# Nanobody swaps against a DUF3718 domain-containing protein

The target is a DUF3718 domain-containing protein from Gammaproteobacteria.

Target sequence: MKSFILGSLIAATAVAGVSFSQPAKAQNELALSLCTYVQGDDTMRLRKKLRDSRVRMRDVYSGIQCNGQSLLQFAMTNGSNEIGTFMVGRLSVDDLASSGDYQWAQQNGHGGSPIAAAIKERAGL

Starting nanobody, numbered sequentially along the chain: QVQLVETGGGLVQPGGSLKLSCAASGSILDFNFMGWYRQAPGKQRELVATMSSDEVTFSEDSVKGRFTISRDNAKNTVYLQMNSLKPEDTAVYYCNAVSKSGSGQKYWGQGTQVTVSS

The predicted pose of the binder on its target:
């Protein structure tokens, strides 16, 4: 007579992490549109896009890069002073202080930018 | 130095179609953005459609669903397919590109006229 030991194997169901397969086009389209409006200094269209997408600048700022630059760095590179100063006004003091955008401006030949001046004033730098 | 040359403009009746081409003198894979702008008489130049290097596209609300941007990497050409044309689409259409290299050098074509009228 052979005794069988019944071990309860609890199959650990790997909960597949929910990869948010958001439509890549929708997320990238928002980033592309904001980058393109910054390039063109088109403050009105940027404001409209934020409203229509129901997002605030502070909610999307850190997640967007244009040519490997932040939106404010890209604005400084393009001389997009209206939209750049608008965006500074929509970011918190803490976000501006921690972004590194003011230091980037000093290090990349944009120390005289009106956008860099706006960052410095608002963030207390 | 990159040159951009637009072709395909012309006169078309309302509801008609045109396909614009923008041929680059170098590889379009060297750009982060390529796109189309237009300027109507007495108006400022406005974005029409743009494409990223990853082929993400964006079109302005006024042309969304009617205009489609595309590219052919082998021909170094970006296209704008314009369908259901309206008189308000009448403008000079400009190709634009932004380089991946350096500080993002911008390039503009000479423009092509699109006229939509009866």
């Amino acid at each position: 007579m052979k005794s069988f030991i019944l071990g309860s194997l609890i199959a650990a169901t790997a909960v597949a992490g929910v990869s948010f397969s958001q439509p890549a086009k929708a997320q990238n389209e928002l980033a592309l549109s904001l980058c393109t409006y910054v390039q063109g200094d088109d403050t009105m269209r940027l404001r409209k896009k934020l409203r229509d997408s129901r997002v605030r600048m502070r909610d999307v700022y850190s997640g967007i890069q244009c040519n490997g630059q932040s939106l404010l760095q890209f604005a400084m590179t393009n001389g997009s002073n209206e939209i750049g100063t608008f965006m500074v006004g929509r970011l918190s003091v803490d976000d501006l202080a921690s972004s590194g955008d003011y230091q980037w401006a000093q290090q990349n030949g944009h120390g005289g930018s009106p956008i860099a001046a706006a960052i410095k004033e608002r963030a207390g730098l | 130095q990159v040159q951009l040359v637009e072709t395909g403009g012309g006169l078309v009746q309302p509801g008609g179609s045109l396909k614009l081409s923008c041929a680059a003198s170098g590889s379009i894979l060297d750009f982060n953005f390529m796109g189309w702008y237009r300027q109507a008489p007495g108006k400022q130049r406005e974005l029409v459609a743009t494409m990223s290097s990853d082929e993400v596209t964006f079109s302005e609300d006024s042309v969304k669903g009617r205009f489609t941007i595309s590219r052919d990497n082998a021909k170094n050409t970006v296209y704008l397919q314009m369908n259901s044309l309206k008189p308000e689409d009448t403008a000079v259409y400009y190709c634009n590109a932004v380089s991946k290299s350096g500080s993002g050098q911008k390039y503009w074509g000479q423009g092509t006229q699109v006229t939509v009228s009866s």

All structures and outcomes here come from computational prediction, and none is measured in an experiment.

## The loops around target Asn67

Round 1 makes the CDR3 swap G102P, and the result is a better predicted binder than the start. Gly102 has no stable contact, and proline only grazes target Gln69 and Thr77. Binder Val98 gains contact with target Gln39, and the Ser101 backbone hydrogen-bonds to target Asn67 while binder Asn32 loses its bond there. Proline restricts the backbone, so it may help by shaping the loop. This design becomes the incumbent.

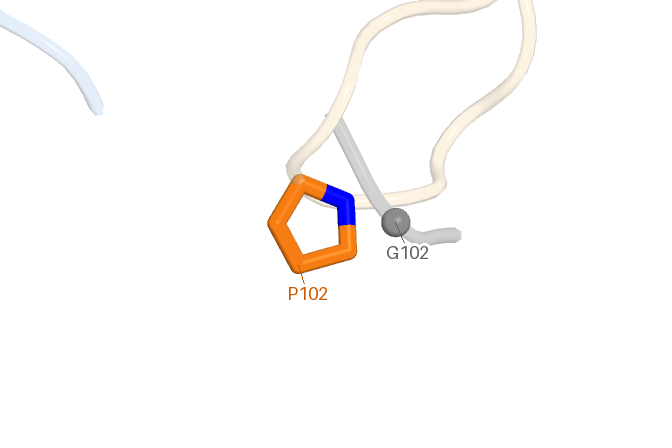
G102P, with the old residue gray and the new one orange; target residues, blue in these close-ups, are too distant to appear here. Only one of the repeated predictions is pictured each time, with dashes for its possible hydrogen bonds; the discussion ignores those that don't recur across predictions.

Round 2 combines N32F in CDR1 with V56L in CDR2, giving a better predicted binder and a new incumbent. Where Asn32 meets only target Asn67, phenylalanine also lies against Cys35, Cys66 and Phe74, a largely nonpolar patch suited to an aromatic ring. Leu56 keeps valine's contacts with target Asn28 and Leu32. Framework Tyr37 of the binder also gains a hydrogen bond to target Gln39. The ring is the likelier contributor, though neither swap is tested alone.

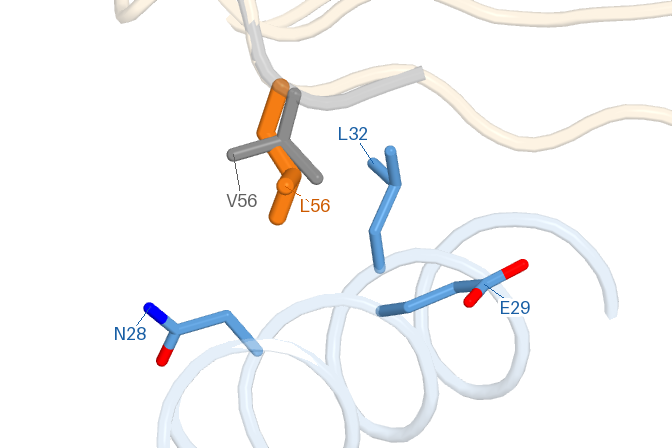
V56L beside target Asn28, Glu29 and Leu32.

In round 3, S52N in CDR2 makes a comparable predicted binder. Serine and asparagine both just brush target Leu32. A new hydrogen bond from binder Lys106 to target Asn78 brings no evident benefit, and the incumbent stays.

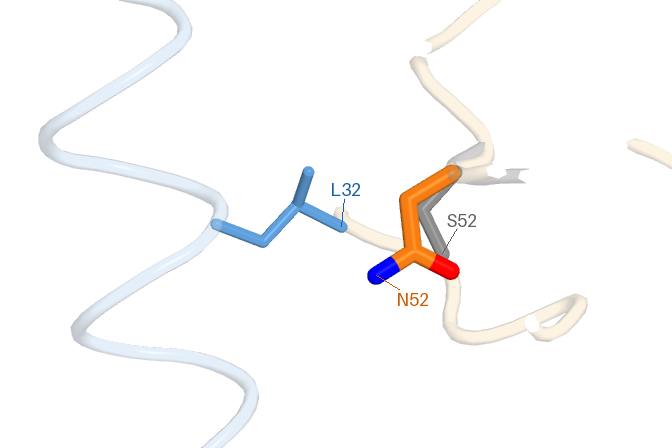
S52N next to target Leu32.

Round 4 applies F32I, V98I, S99V and P102T, and the design is a much poorer predicted binder. Ile32 retains target Asn67 but loses Cys35, Cys66 and Phe74, and binder Phe33 slips off target Thr36. The three CDR3 replacements keep their predecessors' contacts. Hydrophobicity alone may be insufficient at position 32, where branched isoleucine lacks the ring's reach, although removing the proline could also cost something.

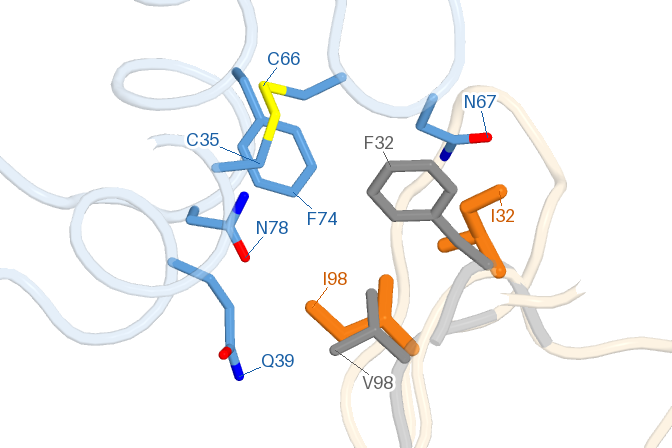
F32I and V98I with target Cys35, Gln39, Cys66, Asn67, Phe74 and Asn78.

S99T, the CDR3 swap of round 5, leaves the design about as good a predicted binder as the incumbent, which remains. Position 99 hydrogen-bonds to target Asn67 through its backbone, which threonine supplies as readily as serine. Nearby, binder Ser101 gains contact with Asn67 and Lys100 loses its backbone bond to it.

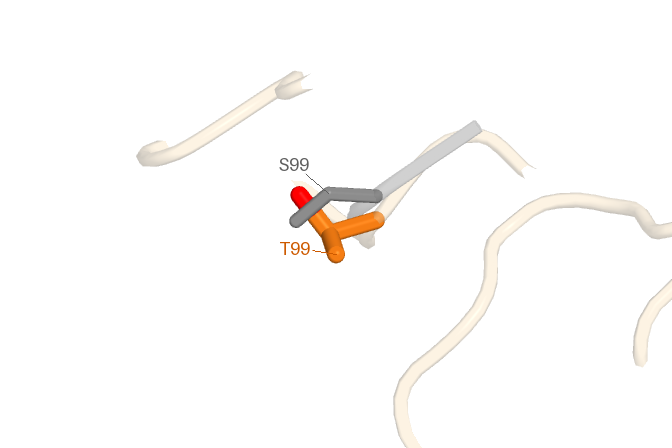
S99T, with no target residue near enough to draw.

## CDR2 and its neighbors along the target helix

Round 6 brings F33L, D54S, F58P and Q105E together and yields a poorer predicted binder. Phe58 in CDR2 covers target Glu29, Leu32, Ser33 and Tyr37, whereas proline reaches only Leu32. In CDR1, Leu33 trades phenylalanine's contacts with target Thr36, Gln39 and Phe74 for Leu32, from which binder Thr50 and Leu56 withdraw. Positions 54 and 105 have no lasting contact before or after. Proline may distort the CDR2 strand, but the swaps cannot be separated here.

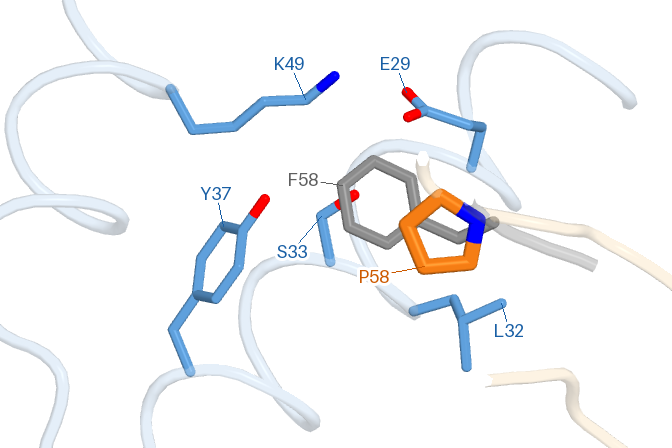
F58P facing target Glu29, Leu32, Ser33, Tyr37 and Lys49.

With T50R and N96T, round 7 produces a much poorer predicted binder. In the incumbent, Thr50 of CDR2 rests against target Leu32 and Thr36, and Asn96 of CDR3 hydrogen-bonds to target Gln39. The variant cannot be placed reliably, so its contacts are unknown. A long, charged arginine may not fit threonine's space, and the shorter Thr96 may fall short of Gln39.

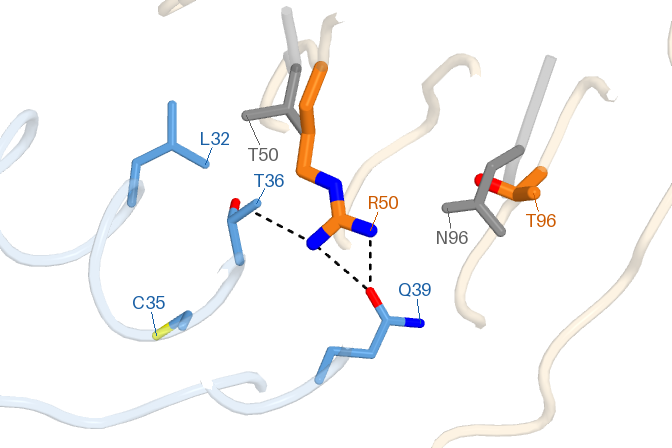
T50R and N96T with target Leu32, Cys35, Thr36 and Gln39.

Round 8 introduces L56H, N96R, S99R and K106R, for a poorer predicted binder. His56 gains a hydrogen bond to target Asn28 but gives up Leu32. Arg96 still bonds to target Gln39, and Arg99 keeps the backbone bond to Asn67. Arg106 only skims target Gln39 and Asn78, where lysine lies firmly against Gln39. The arginines add bulk and positive charge without finding a salt bridge, which may contribute to the decline.

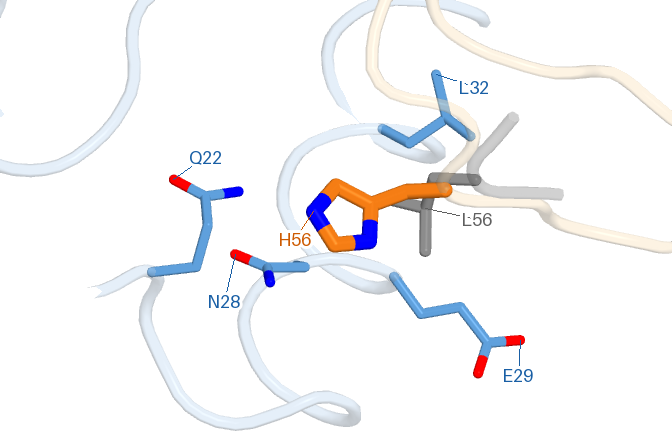
L56H among target Gln22, Asn28, Glu29 and Leu32.

## CDR1 and the surrounding contacts

Round 9 pairs F32R with K100N, and this is a much poorer predicted binder. No dependable arrangement of the complex emerges. Lys100 bonds to target Asn67 through its backbone, which asparagine could in principle preserve. Suspicion therefore falls more on Arg32, which would bring a charge to the nonpolar patch of target Cys35, Cys66 and Phe74.

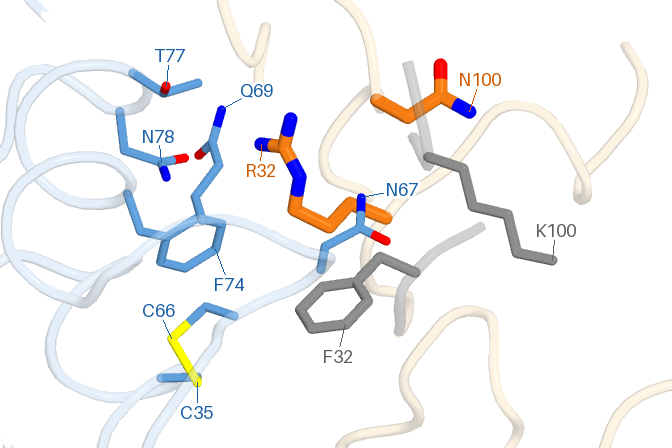
F32R and K100N with target Cys35, Cys66, Asn67, Gln69, Phe74, Thr77 and Asn78.

F33K and F58Y in round 10 also make a much poorer predicted binder, again with an uncertain placement. Tyrosine adds just a hydroxyl to the ring covering target Leu32, Ser33 and Tyr37. Lysine is the more drastic change, putting a charge where Phe33 meets target Thr36, Gln39 and Phe74. Burying that charge is a plausible but unisolated cause.

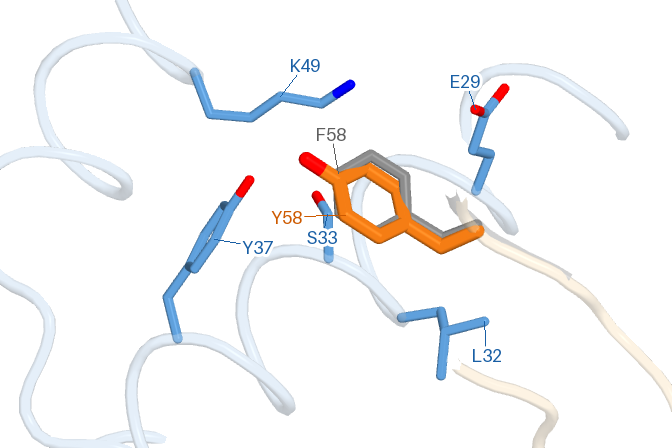
F58Y, overlaid on the incumbent's pose, with target Glu29, Leu32, Ser33, Tyr37 and Lys49.

Round 11 tests F33L alone: it gives a better predicted binder and becomes the incumbent. Phenylalanine's close contacts with target Thr36, Gln39 and Phe74 give way to light ones with Leu32, Thr36 and Gln39, and binder Lys106 shifts from target Gln39 to Asn78. The contacts do not explain the gain, though a smaller nonpolar side chain might sit more easily beside binder Phe32. The decline in round 6 thus probably comes from the other swaps or their combination.

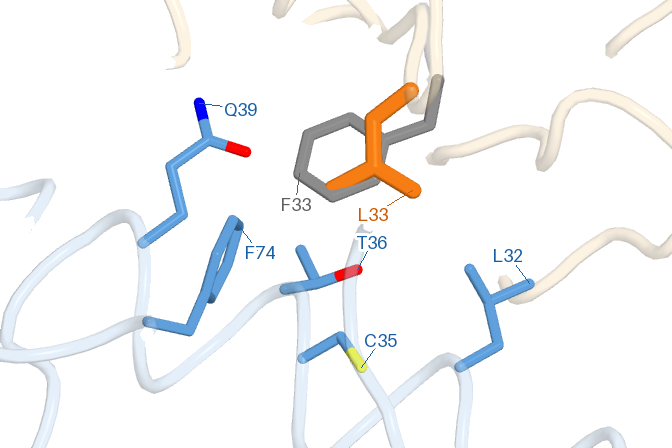
F33L near target Leu32, Cys35, Thr36, Gln39 and Phe74.

## The regions facing target Gln39 and Leu32

Round 12 tries V98I and gets an essentially unchanged predicted binder, so the incumbent holds. Isoleucine lies against target Gln39 just as valine does, its extra carbon finding no new partner. The salt bridge from binder Glu46 to target Arg45 disappears, as does the contact between binder Lys106 and target Asn78, without an apparent net cost.

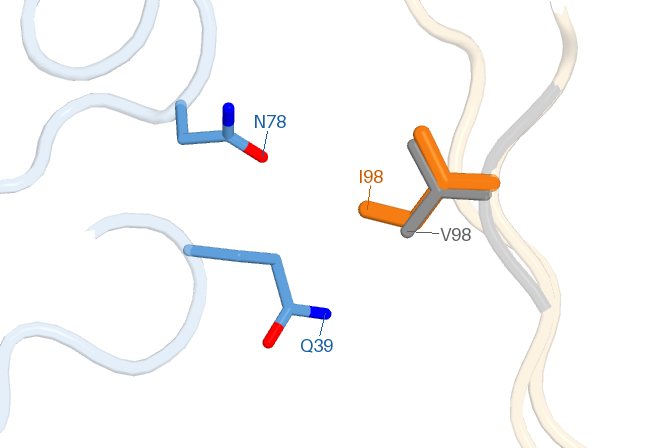
V98I beside target Gln39 and Asn78.

After L56N in round 13, the design is a similar predicted binder and is not carried forward. Asparagine keeps target Asn28 but lets go of Leu32, while binder Lys106 returns to target Gln39. Position 56 seems to tolerate a polar side chain of leucine's size, so losing Leu32 is unlikely to explain round 8 by itself.

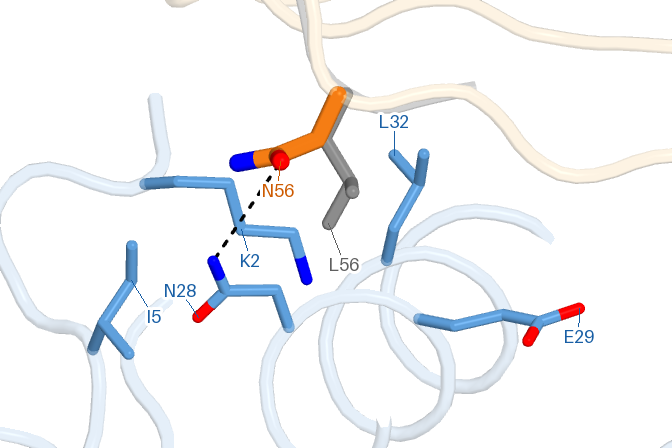
L56N with target Lys2, Ile5, Asn28, Glu29 and Leu32.

Round 14 combines S52N, S53D, F58D and V98I into a better predicted binder, which takes over as incumbent. Asn52 now sits against target Leu32, Ile98 reaches target Phe74 as well as Gln39, and position 53 still has no steady partner. Asp58 gives up the ring's broad coverage and merely brushes target Leu32 and Ser33. Around it, binder Leu47 gains target Tyr37, Thr50 hydrogen-bonds to target Thr36, and Leu56 reaches target Glu29, although binder Glu60 loses target Tyr37.

S52N and V98I each make little difference alone, which points to the aspartates or to a joint effect. A smaller residue at 58 may let its neighbors settle against the helix, and negative charge may suit nearby target Lys49, though no salt bridge to it appears.

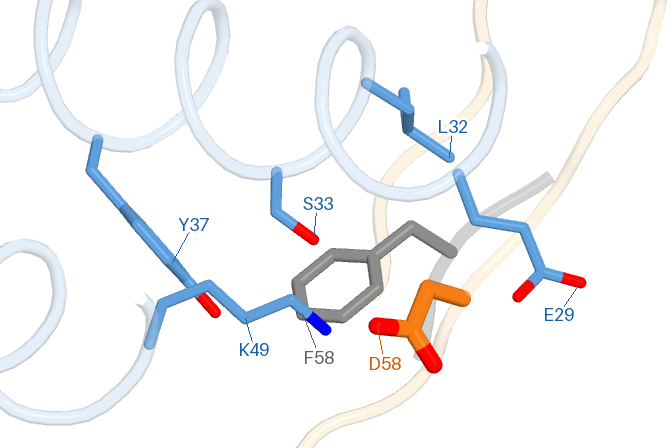
F58D facing target Glu29, Leu32, Ser33, Tyr37 and Lys49.

Round 15 makes L56G and D58N, and the outcome is a much poorer predicted binder. Glycine loses target Asn28 and Glu29 and hardly reaches Leu32, which binder Thr50 also leaves. Asn58 contacts Leu32 and adds hydrogen bonds to target Ser33 and Tyr37, yet these do not rescue the design. The missing side chain at 56, glycine's flexibility or the lost charge at 58 could each be responsible.

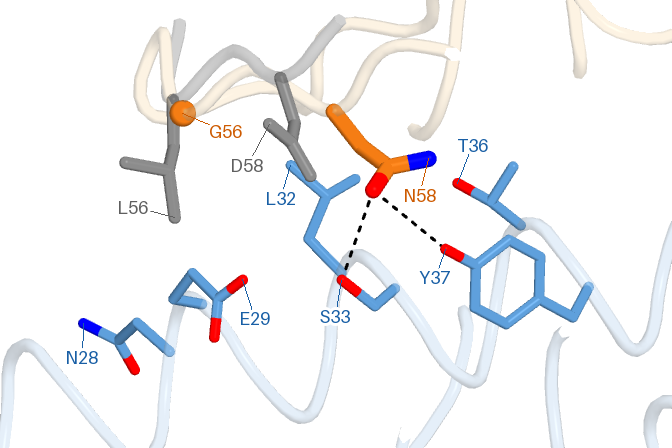
D58N and L56G along target Asn28, Glu29, Leu32, Ser33, Thr36 and Tyr37.

## Both sides of the target helix

On its own, L33H in round 16 creates a much poorer predicted binder. Leucine lightly touches target Leu32, Cys35, Thr36 and Gln39, whereas the histidine variant has no trustworthy placement. Because the larger phenylalanine is accommodated in earlier designs, polarity is a likelier problem than size. That reading also fits the lysine of round 10.

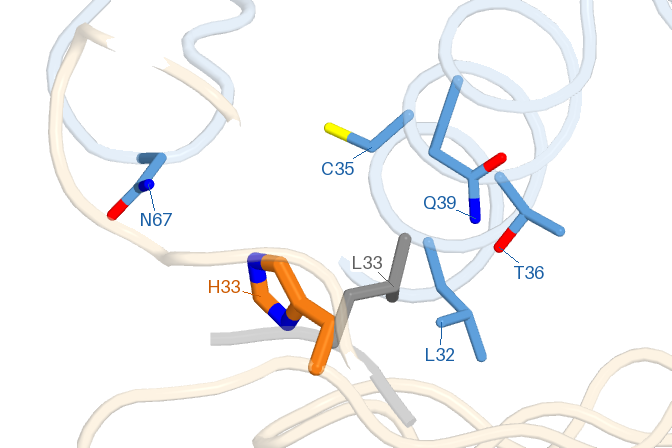
L33H, overlaid on the incumbent's pose, with target Leu32, Cys35, Thr36, Gln39 and Asn67.

Round 17 applies F32N, D58M, I98T and G104Y, giving a much poorer predicted binder. Asn32 keeps only target Asn67. Thr98 exchanges packing against target Gln39 and Phe74 for a hydrogen bond to Gln39, while binder Tyr37 and Lys106 lose their bonds to that residue. Met58 spreads over target Leu32, Ser33 and Tyr37. Unlike the glycine it replaces, Tyr104 lies closely against target Asn67, Gln69 and Thr77, with hydrogen bonds to the first two. These additions apparently cannot offset the losses, among which the nonpolar cover of Phe74 stands out.

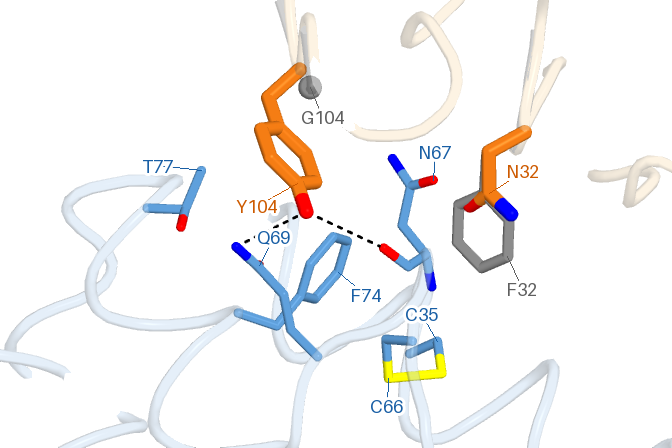
F32N and G104Y with target Cys35, Cys66, Asn67, Gln69, Phe74 and Thr77.

L56Y and D58R, in round 18, result in a much poorer predicted binder. Tyr56 hydrogen-bonds to target Asn28 but loses Glu29 and Leu32. Arg58 bonds to target Ser33 and Tyr37 while bringing its positive charge close to target Lys49. Repulsion there and a poorly fitting ring at 56 are both plausible causes.

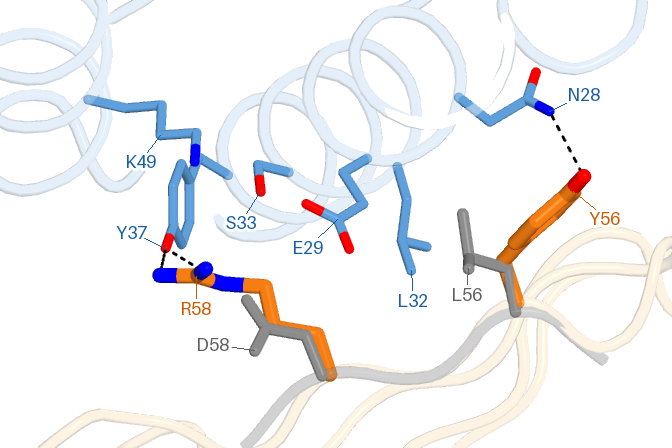
D58R and L56Y along target Asn28, Glu29, Leu32, Ser33, Tyr37 and Lys49.

## What the target wants

The best design is that of round 14, carrying N32F, F33L, S52N, S53D, V56L, F58D, V98I and G102P. It is a much better predicted binder than the start, with a confidently modelled interface.

Final sequence: QVQLVETGGGLVQPGGSLKLSCAASGSILDFFLMGWYRQAPGKQRELVATMNDDELTDSEDSVKGRFTISRDNAKNTVYLQMNSLKPEDTAVYYCNAISKSPSGQKYWGQGTQVTVSS

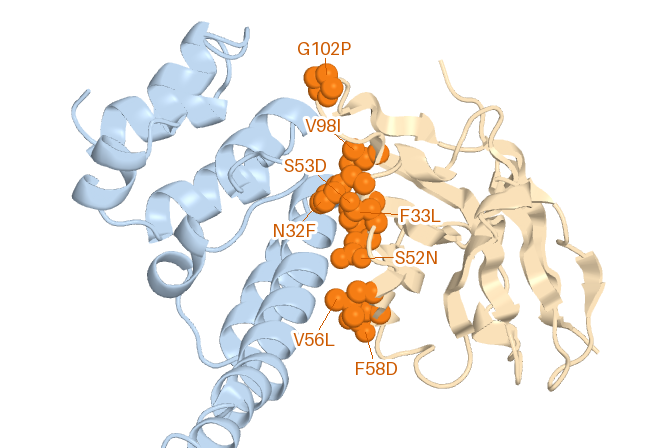
The final complex, with the target pale blue, the binder pale orange and side chains that differ from the start as orange spheres.

The predictions favor phenylalanine at binder position 32, covering target Cys35, Cys66, Asn67 and Phe74, with a modest nonpolar residue such as leucine at 33. Along the helix, binder Leu47, Thr50, Asn52 and Leu56 cover the stretch from target Asn28 to Tyr37. Position 56 accepts leucine or asparagine, and the best design has a small, acidic residue at 58.

Target Gln39 takes hydrogen bonds from binder Tyr37, Asn96 and Lys106, with valine or isoleucine alongside at 98. Target Asn67 is held mainly by the CDR3 backbone at 99 and 101, and proline is favored over glycine at 102. Binder Glu60 and Asp61 supply negative charge for target Arg45 and Lys48.

The clearest thing to avoid is a polar residue at binder position 33. On evidence from combined swaps, the predictions also disfavor losing the ring at 32, arginine at 50 or 58, proline at 58, and glycine or a ring at 56. Extra hydrogen bonds to the helix are no guide by themselves, since several poorer predicted binders gain them.